The target is an HTH hxlR-type domain-containing protein from unclassified Theionarchaea.

Target sequence: MEDTQEKEPLKILFSKGTKEMLAFTVEKGAVRHKDLLQFGNPHLVNGRLQYLYSHGLLQHHFVKDDARREWYEPTEKGRKVLTCMLYLEEVVVRDFAGPCHVLAGDR

Starting nanobody (VHH), numbered sequentially along the chain: EVQLVESGGGLVQTGGSLRLSCTASGSLSDLSDMGWYRQVPGTQYELVAGITDRGSTYYEDSVKGRFTISRDNAKNTLYLQMNSLKPEDTGMYYCAGVNPRLVRLSWGQGTQVTVSS

Folding the sequences together gives this model.
């Protein structure tokens, strides 16, 4: 399998497709598995979803009594992680003061 | 693609006020977390104030109580109200926002703020 294990918690986060899948969920607000297949084959997408869900970056939803609808939504943690990832990219190319979470808001 | 354009900068006396505006060419609601940055050319960028897409705010310590960030998605505009300005607030002010569709931070071109003594 191509996905890394939990002992390197950032490896999958920075692997192909993860950032884009997280960003897409933030853009849309709610997505289904099929909507994520634009970012990779089902095996890759399943692995990235498992990572994102298990680390609390996405929340998995389903409606037991209504057509078995399933979807994913970004969590507050997921939104913060996306912001930090994109801010980190800016830190690589520019010189910034302050911590990497400054856009995400706190308090 | 969302383009960000800042306005409202200028020359102001110490103790004065300015209100910066950042207008999006598309929809501001397409951006998630946003913020105002400042830079003296050749120096570091500094996050001045930030606001999440759910309205939580952040302020750099030196501006707390003097600056207020706000976001009006209906008017397609991010604001920075700057009161009690000091010479050390002088710099180029940029609006920036997380664009989840493009998977990047989008930046404006900046507006100059100069605070004279």
């Amino acid at each position: 399998m191509e996905d890394t294990q939990e002992k390197e918690p950032l490896k999958i986060l920075f692997s192909k497709g993860t950032k884009e899948m997280l960003a897409f969920t933030v853009e849309k607000g709610a997505v289904r598995h099929k909507d994520l297949l634009q970012f990779g084959n089902p095996h890759l997408v399943n692995g990235r979803l498992q990572y994102l869900y298990s680390h609390g970056l996405l929340q998995h939803h389903f409606v037991k009594d209504d057509a078995r609808r399933e979807w994913y939504e970004p969590t507050e943690k997921g939104r913060k992680v996306l912001t930090c990832m994109l801010y980190l990219e800016e830190v690589v190319v520019r010189d910034f003061a302050g911590p990497c979470h400054v856009l995400a808001g706190d308090r | 693609e969302v383009q960000l354009v800042e306005s409202g900068g200028g020359l102001v006396q110490t103790g004065g006020s300015l209100r910066l505006s950042c207008t999006a060419s598309g929809s501001l609601s397409d951006l998630s977390d946003m913020g105002w940055y400042r830079q003296v050319p050749g120096t570091q960028y500094e996050l001045v104030a930030g606001i999440t897409d759910r309205g939580s705010t952040y302020y750099e310590d030196s501006v707390k109580g003097r600056f207020t960030i706000s976001r009006d998605n209906a008017k397609n505009t991010l604001y920075l109200q700057m009161n009690s300005l000091k010479p050390e607030d002088t710099g180029m002010y940029y609006c920036a926002g997380v664009n989840p569709r493009l998977v990047r931070l989008s930046w404006g071109q900046g507006t100059q703020v100069t605070v004279s003594s």

All structures and changes in binding reported here are computed predictions, not measurements.

## Variant 1: Asp53Glu and Thr57Phe

The predicted binding outcome for Asp53Glu with Thr57Phe, relative to the starting design, is essentially no change. Both substitutions lie in the binder's CDR2, where one lengthens an acidic side chain and the other replaces a small polar residue with an aromatic ring. Neither design can be placed reliably on the target, so no contacts can be assigned. The starting design remains the current lead.

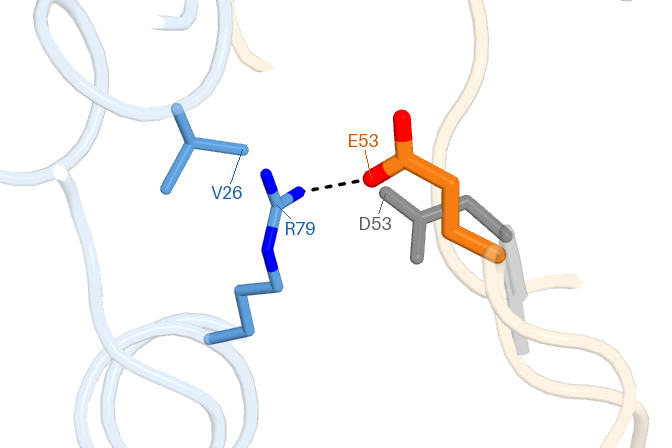
Asp53Glu is shown with the old side chain in gray, the new one in orange, and target Val26 and Arg79 in blue. Here and below, any dashes link polar atoms that lie close in one sampled model; only those that persist from model to model count as bonds in the text.

## Variant 2: Val103Phe

The Val103Phe variant's predicted affinity falls below that of the current lead. This CDR3 position stays hydrophobic but exchanges a compact, branched side chain for a much larger ring. The bulk may be hard to accommodate, although the binding geometry is too uncertain to identify a clash. Val103 is kept.

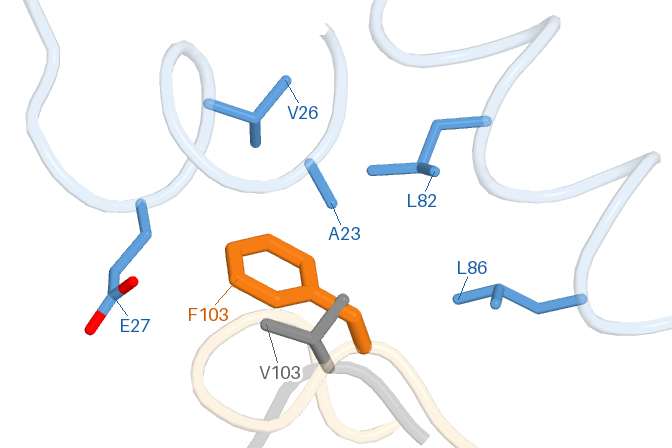
Val103Phe is shown with target Ala23, Val26, Glu27, Leu82 and Leu86, with the old binder overlaid on the new pose.

## Variant 3: Val98Gly

Modelled binding by the Val98Gly variant trails that of the current lead. Glycine removes a hydrophobic side chain near the start of CDR3 and makes the backbone more flexible. Either effect could be costly, but there is no dependable model of the interface with which to separate them. The substitution is dropped.

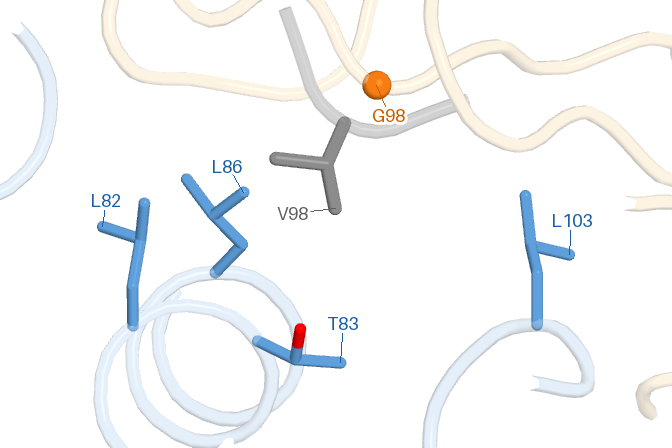
Val98Gly is shown with target Leu82, Thr83, Leu86 and Leu103.

## Variant 4: Asp33Glu and Leu105Pro

For Asp33Glu combined with Leu105Pro, the computed outcome against the current lead is a loss of binding. The first lengthens an acidic residue in CDR1, while the second restricts the CDR3 backbone and removes its amide hydrogen at that position. The interface is unresolved before and after, and the loss cannot be assigned to either substitution alone. Neither is retained.

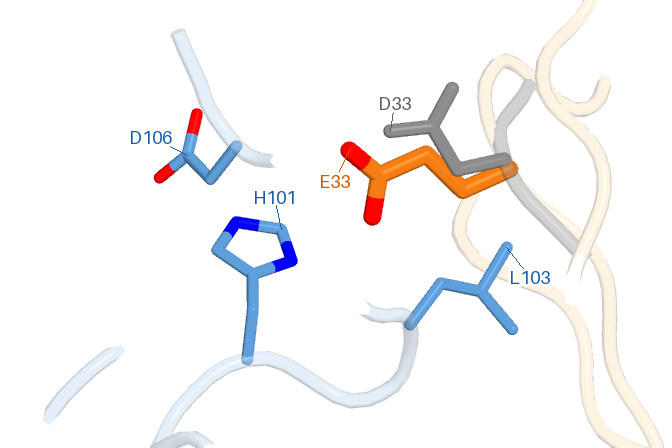
Asp33Glu is shown with target His101, Leu103 and Asp106, with the old binder overlaid on the new pose.

## Variant 5: Asp33Val

The affinity of the Asp33Val variant is expected to sink below that of the current lead. Valine replaces a CDR1 carboxylate with a branched hydrocarbon of similar size. The position may prefer a polar side chain, although no reliable contacts are available to support that inference. Asp33 stays.

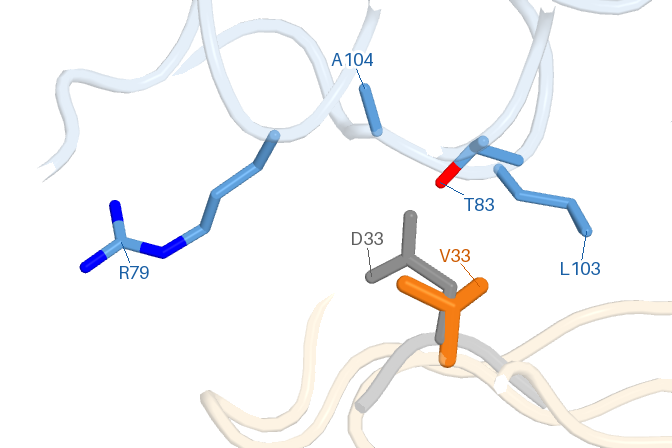
Asp33Val is shown with target Arg79, Thr83, Leu103 and Ala104.

## Variant 6: Tyr58Leu

Predicted binding by the Tyr58Leu variant resembles that of the current lead. Leucine keeps hydrophobic bulk at this CDR2 position but lacks the ring and hydroxyl, which suggests that neither contributes much in this background. The binder still has no well-defined orientation on the target, and the current lead is unchanged.

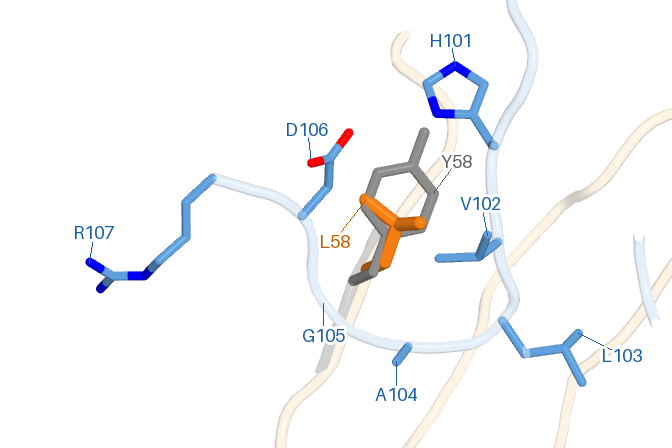
Tyr58Leu is shown with the target segment from His101 to Arg107.

## Variant 7: Thr52Asn and Tyr58Asn

The modelled binding outcome for Thr52Asn with Tyr58Asn is neutral relative to the current lead. Both introduce small polar amides into CDR2. With the interface undefined, it is unclear whether each is harmless or their effects cancel. The pair is not carried forward.

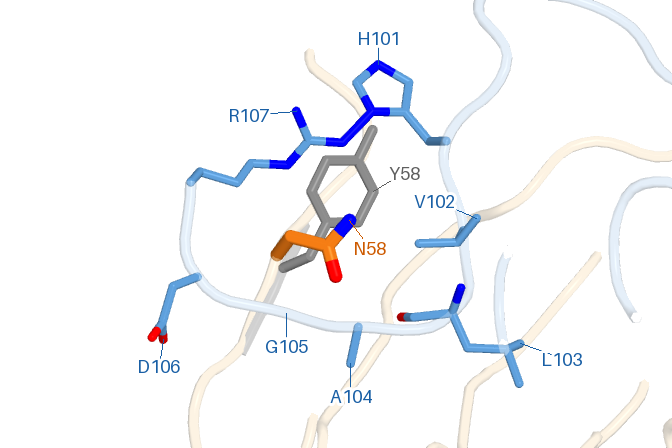
Tyr58Asn is shown with target residues His101 through Arg107.

## Variant 8: Arg104Val

The Arg104Val variant's computed affinity stays about level with that of the current lead. A long, positively charged CDR3 side chain becomes short and nonpolar, so the charge appears dispensable at this stage. Neither residue can be assigned a partner on the target with confidence. Arg104 remains in place.

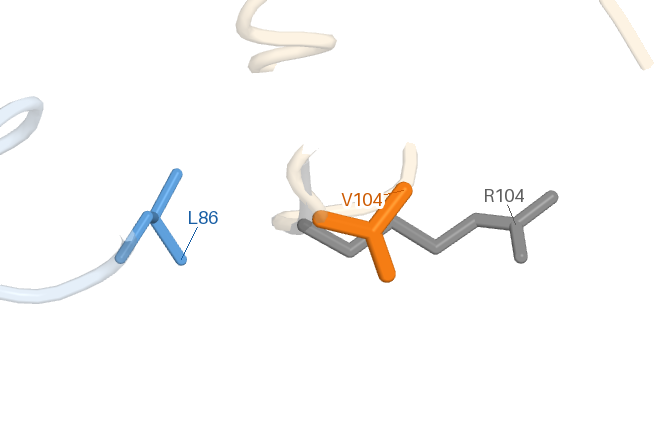
Arg104Val is shown with target Leu86.

## Variant 9: Val98Asp

Binding by the Val98Asp variant is predicted to lag behind that of the current lead. Aspartate is close to valine in size, but its charge is costly to bury. Together with the glycine result, this suggests that the CDR3 position benefits from a nonpolar side chain, though the models are too uncertain to show why. The substitution is set aside.

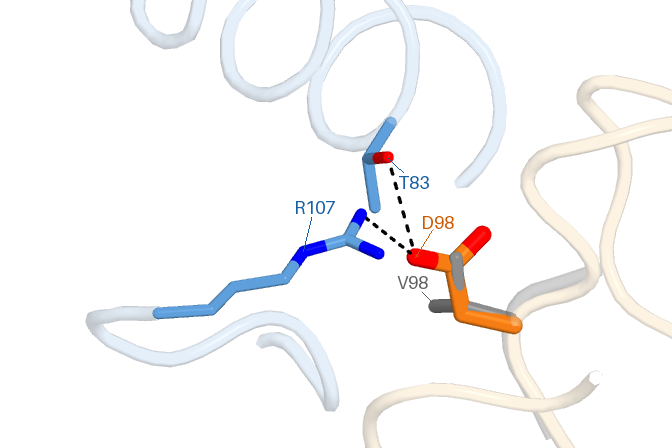
Val98Asp is shown with target Thr83 and Arg107, with the old binder overlaid on the new pose.

## Variant 10: Val98Trp

For Val98Trp, the predicted outcome relative to the current lead is weaker binding. Tryptophan supplies ample nonpolar surface, so hydrophobicity alone seems insufficient here. No trustworthy contacts explain the result, but losses with smaller, charged and larger replacements suggest that valine's size and chemistry both matter. Val98 is retained.

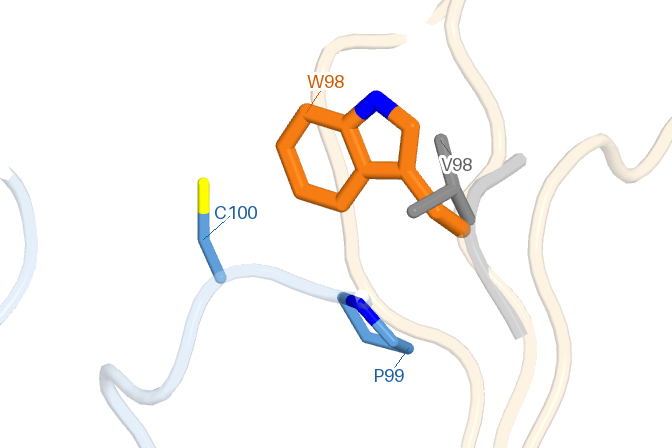
Val98Trp is shown with target Pro99 and Cys100, with the old binder overlaid on the new pose.

## Variant 11: Arg101Tyr

The Arg101Tyr variant's modelled affinity drops below that of the current lead. A flexible, positively charged CDR3 residue gives way to a neutral aromatic one. Loss of a favorable charge interaction is plausible, although neither complex is defined well enough to demonstrate it. The binder keeps Arg101.

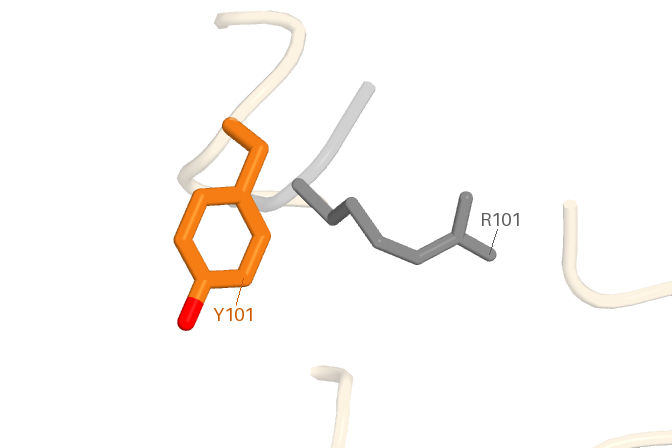
Arg101Tyr is shown with the old binder overlaid on the new pose and no target residue near enough to be drawn.

## Variant 12: Thr57Glu

Computed binding by the Thr57Glu variant is similar to that of the current lead. This CDR2 position has now accepted a negative charge and, alongside another substitution, an aromatic ring. It therefore appears permissive, although its placement against the target is unsettled. The substitution is not adopted.

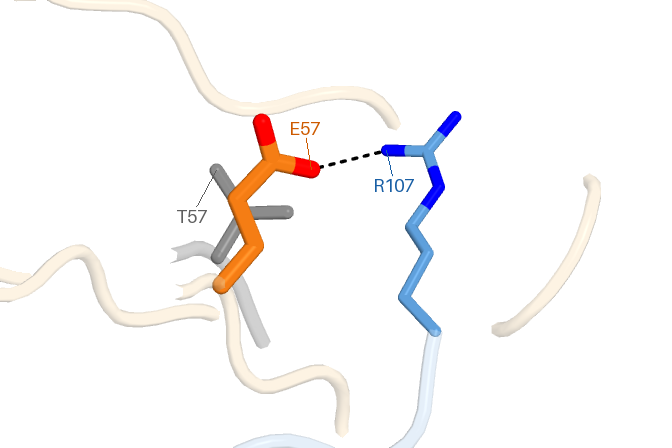
Thr57Glu is shown with target Arg107.

## Variant 13: Arg104Trp

The expected binding outcome for Arg104Trp, compared with the current lead, is a loss. Because valine removes the same CDR3 charge without an evident penalty, the broad, rigid indole is a likelier cause than the missing charge. That inference rests on chemistry, as the contacts remain undetermined. The current lead stands.

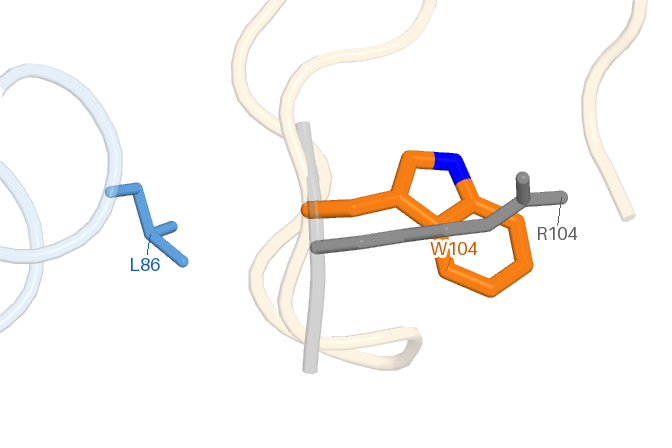
Arg104Trp is shown with target Leu86.

## Variant 14: Arg104Phe

The affinity of the Arg104Phe variant is predicted to fall below that of the current lead. Again, no credible binding geometry emerges. Phenylalanine and tryptophan are both unfavorable where valine is tolerated, which suggests that aromatic bulk fits this part of CDR3 poorly. Arg104 is kept.

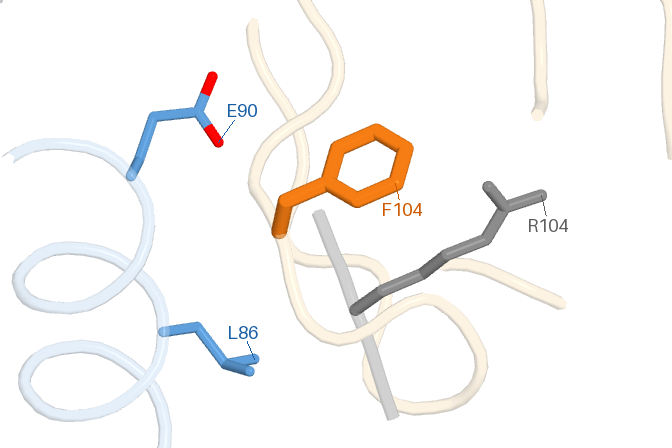
Arg104Phe is shown with target Leu86 and Glu90.

## Variant 15: Leu105Ile

Modelled binding by the Leu105Ile variant surpasses that of the current lead. With leucine, the complex is too uncertain for contacts to be assigned. With isoleucine, the binder adopts a defined orientation, and this CDR3 side chain rests against Leu86, Tyr87 and Glu90 on a target helix.

The two amino acids are isomers, so the gain probably reflects shape. Isoleucine branches closer to the backbone and favors extended conformations, which may steady this end of the loop and suit the nonpolar surface of target Leu86 and Tyr87. The variant becomes the current lead.

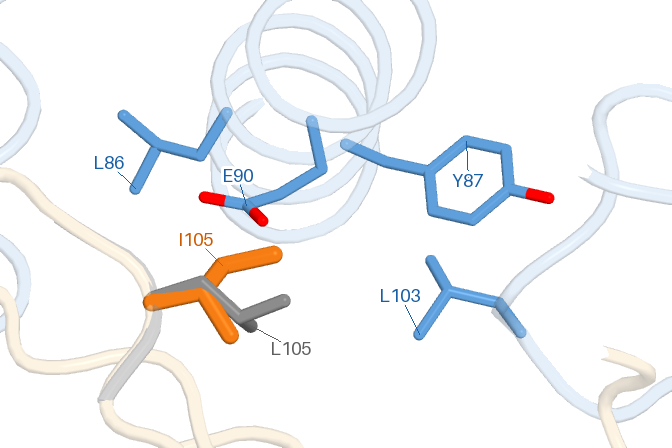
Leu105Ile is shown with target Leu86, Tyr87, Glu90 and Leu103.

## Variant 16: Ser32Leu

The predicted binding outcome for Ser32Leu is a large gain over the current lead. In CDR1, serine only grazes target Val26, whereas leucine packs against it. A longer, nonpolar side chain plausibly covers this hydrophobic helix residue better than a small hydroxyl-bearing one can.

Elsewhere, binder Asp33 loses its hydrogen bond and packing with target Thr83, and binder Pro100 no longer lies against target Ala23. The interface thus shifts beyond the substituted site, and the new fit apparently outweighs those losses. The variant, carrying Ser32Leu and Leu105Ile, becomes the current lead.

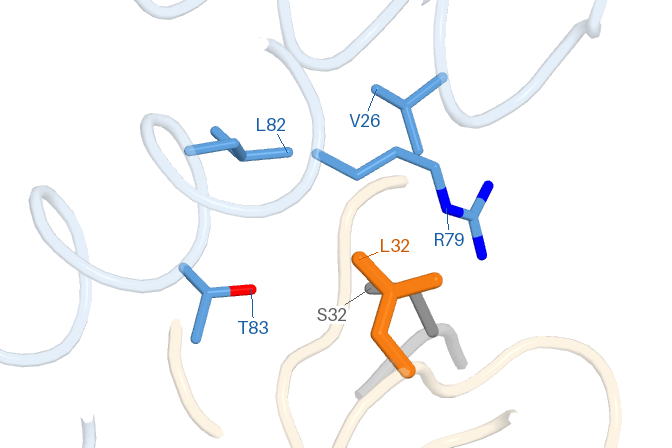
Ser32Leu is shown with target Val26, Arg79, Leu82 and Thr83.

## Variant 17: Thr57Tyr and Tyr58Asn

With Thr57Tyr and Tyr58Asn together, computed affinity rises above that of the current lead. In CDR2, Thr57 has no consistent contact with the target, and the incoming tyrosine only brushes target Asp106. Binder Tyr58 lies against target Gly105, while its asparagine replacement makes glancing contact with target Val102 and Asp106.

These light contacts do not readily explain the gain, which may arise elsewhere. Binder Tyr37 acquires hydrogen bonds to target Tyr87 and the backbone of target Cys100, and binder Val98 now packs against target Tyr87. Binder Gln44 meanwhile loses its hydrogen bond to target Asp95. The CDR2 changes may let the binder settle more favorably, but neither is tested alone, so neither can be credited individually. Both are carried forward.

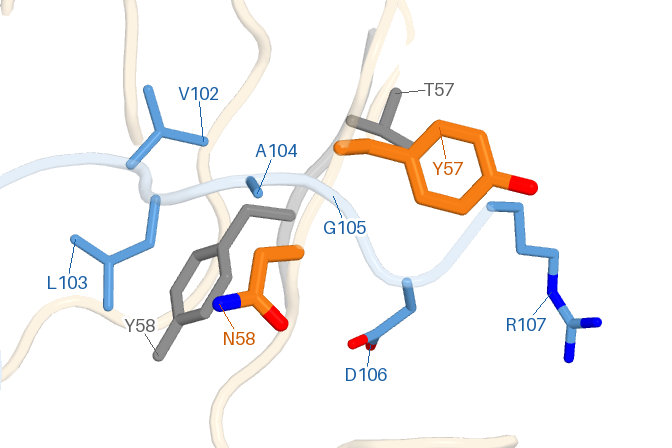
Thr57Tyr and Tyr58Asn are shown with the target segment from Val102 to Arg107.

## Final design

The best design overall carries Ser32Leu, Thr57Tyr, Tyr58Asn and Leu105Ile. Its predicted binding is far better than that of the starting design, and its interface is modelled with confidence.

Final sequence: EVQLVESGGGLVQTGGSLRLSCTASGSLSDLLDMGWYRQVPGTQYELVAGITDRGSYNYEDSVKGRFTISRDNAKNTLYLQMNSLKPEDTGMYYCAGVNPRLVRISWGQGTQVTVSS

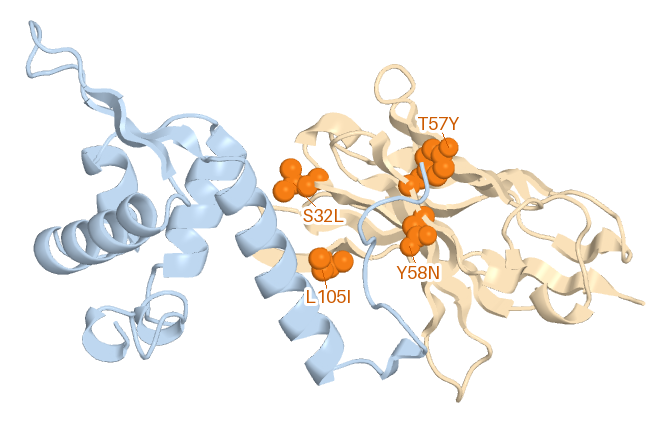
The whole final complex is shown with the target in pale blue, the binder in pale orange, and side chains that differ from the start as orange spheres.

## What the predictions favor

The predictions favor aliphatic side chains of suitable shape against the target's helices. The clearest cases are binder Leu32 on target Val26, and binder Ile105 on target Leu86, Tyr87 and Glu90. Compact CDR3 residues extend this surface: Val98 meets target Tyr87, Pro100 meets target Val26 and Glu27, and Val103 meets target Lys19 and Ala23.

Complementary charges accompany the packing. Binder Arg101 forms a salt bridge with target Glu27, which may explain the loss with tyrosine. Binder Asp53 pairs with target Arg79, and binder Arg54 with target Glu76, although Arg54 also lies near the like charge of target Arg79.

The framework contributes aromatic residues that can both pack and hydrogen-bond, although no variant tests them. Binder Tyr37 bonds to target Tyr87 and Cys100 and lies against target Phe96. Binder Trp107 bonds to target Glu90 and rests on target Arg94 and Phe96. Binder Tyr45 bonds to target Arg94, and its backbone pairs with the target strand at Asp95 and Ala97. Binder Gln44 packs along that strand, while binder Leu47 and Asp33 meet target His101 and Val102, respectively.

Positions 57 and 58 of the binder appear tolerant, with tyrosine and asparagine favored as a pair. The predictions argue against the aromatic replacements tried at binder positions 98, 101, 103 and 104, glycine or aspartate at 98, valine at 33, and the combination of Asp33Glu with Leu105Pro. Overall, they favor leucine at 32 and compact, branched hydrophobic residues at 98, 103 and 105, with the salt bridges and framework aromatics preserved.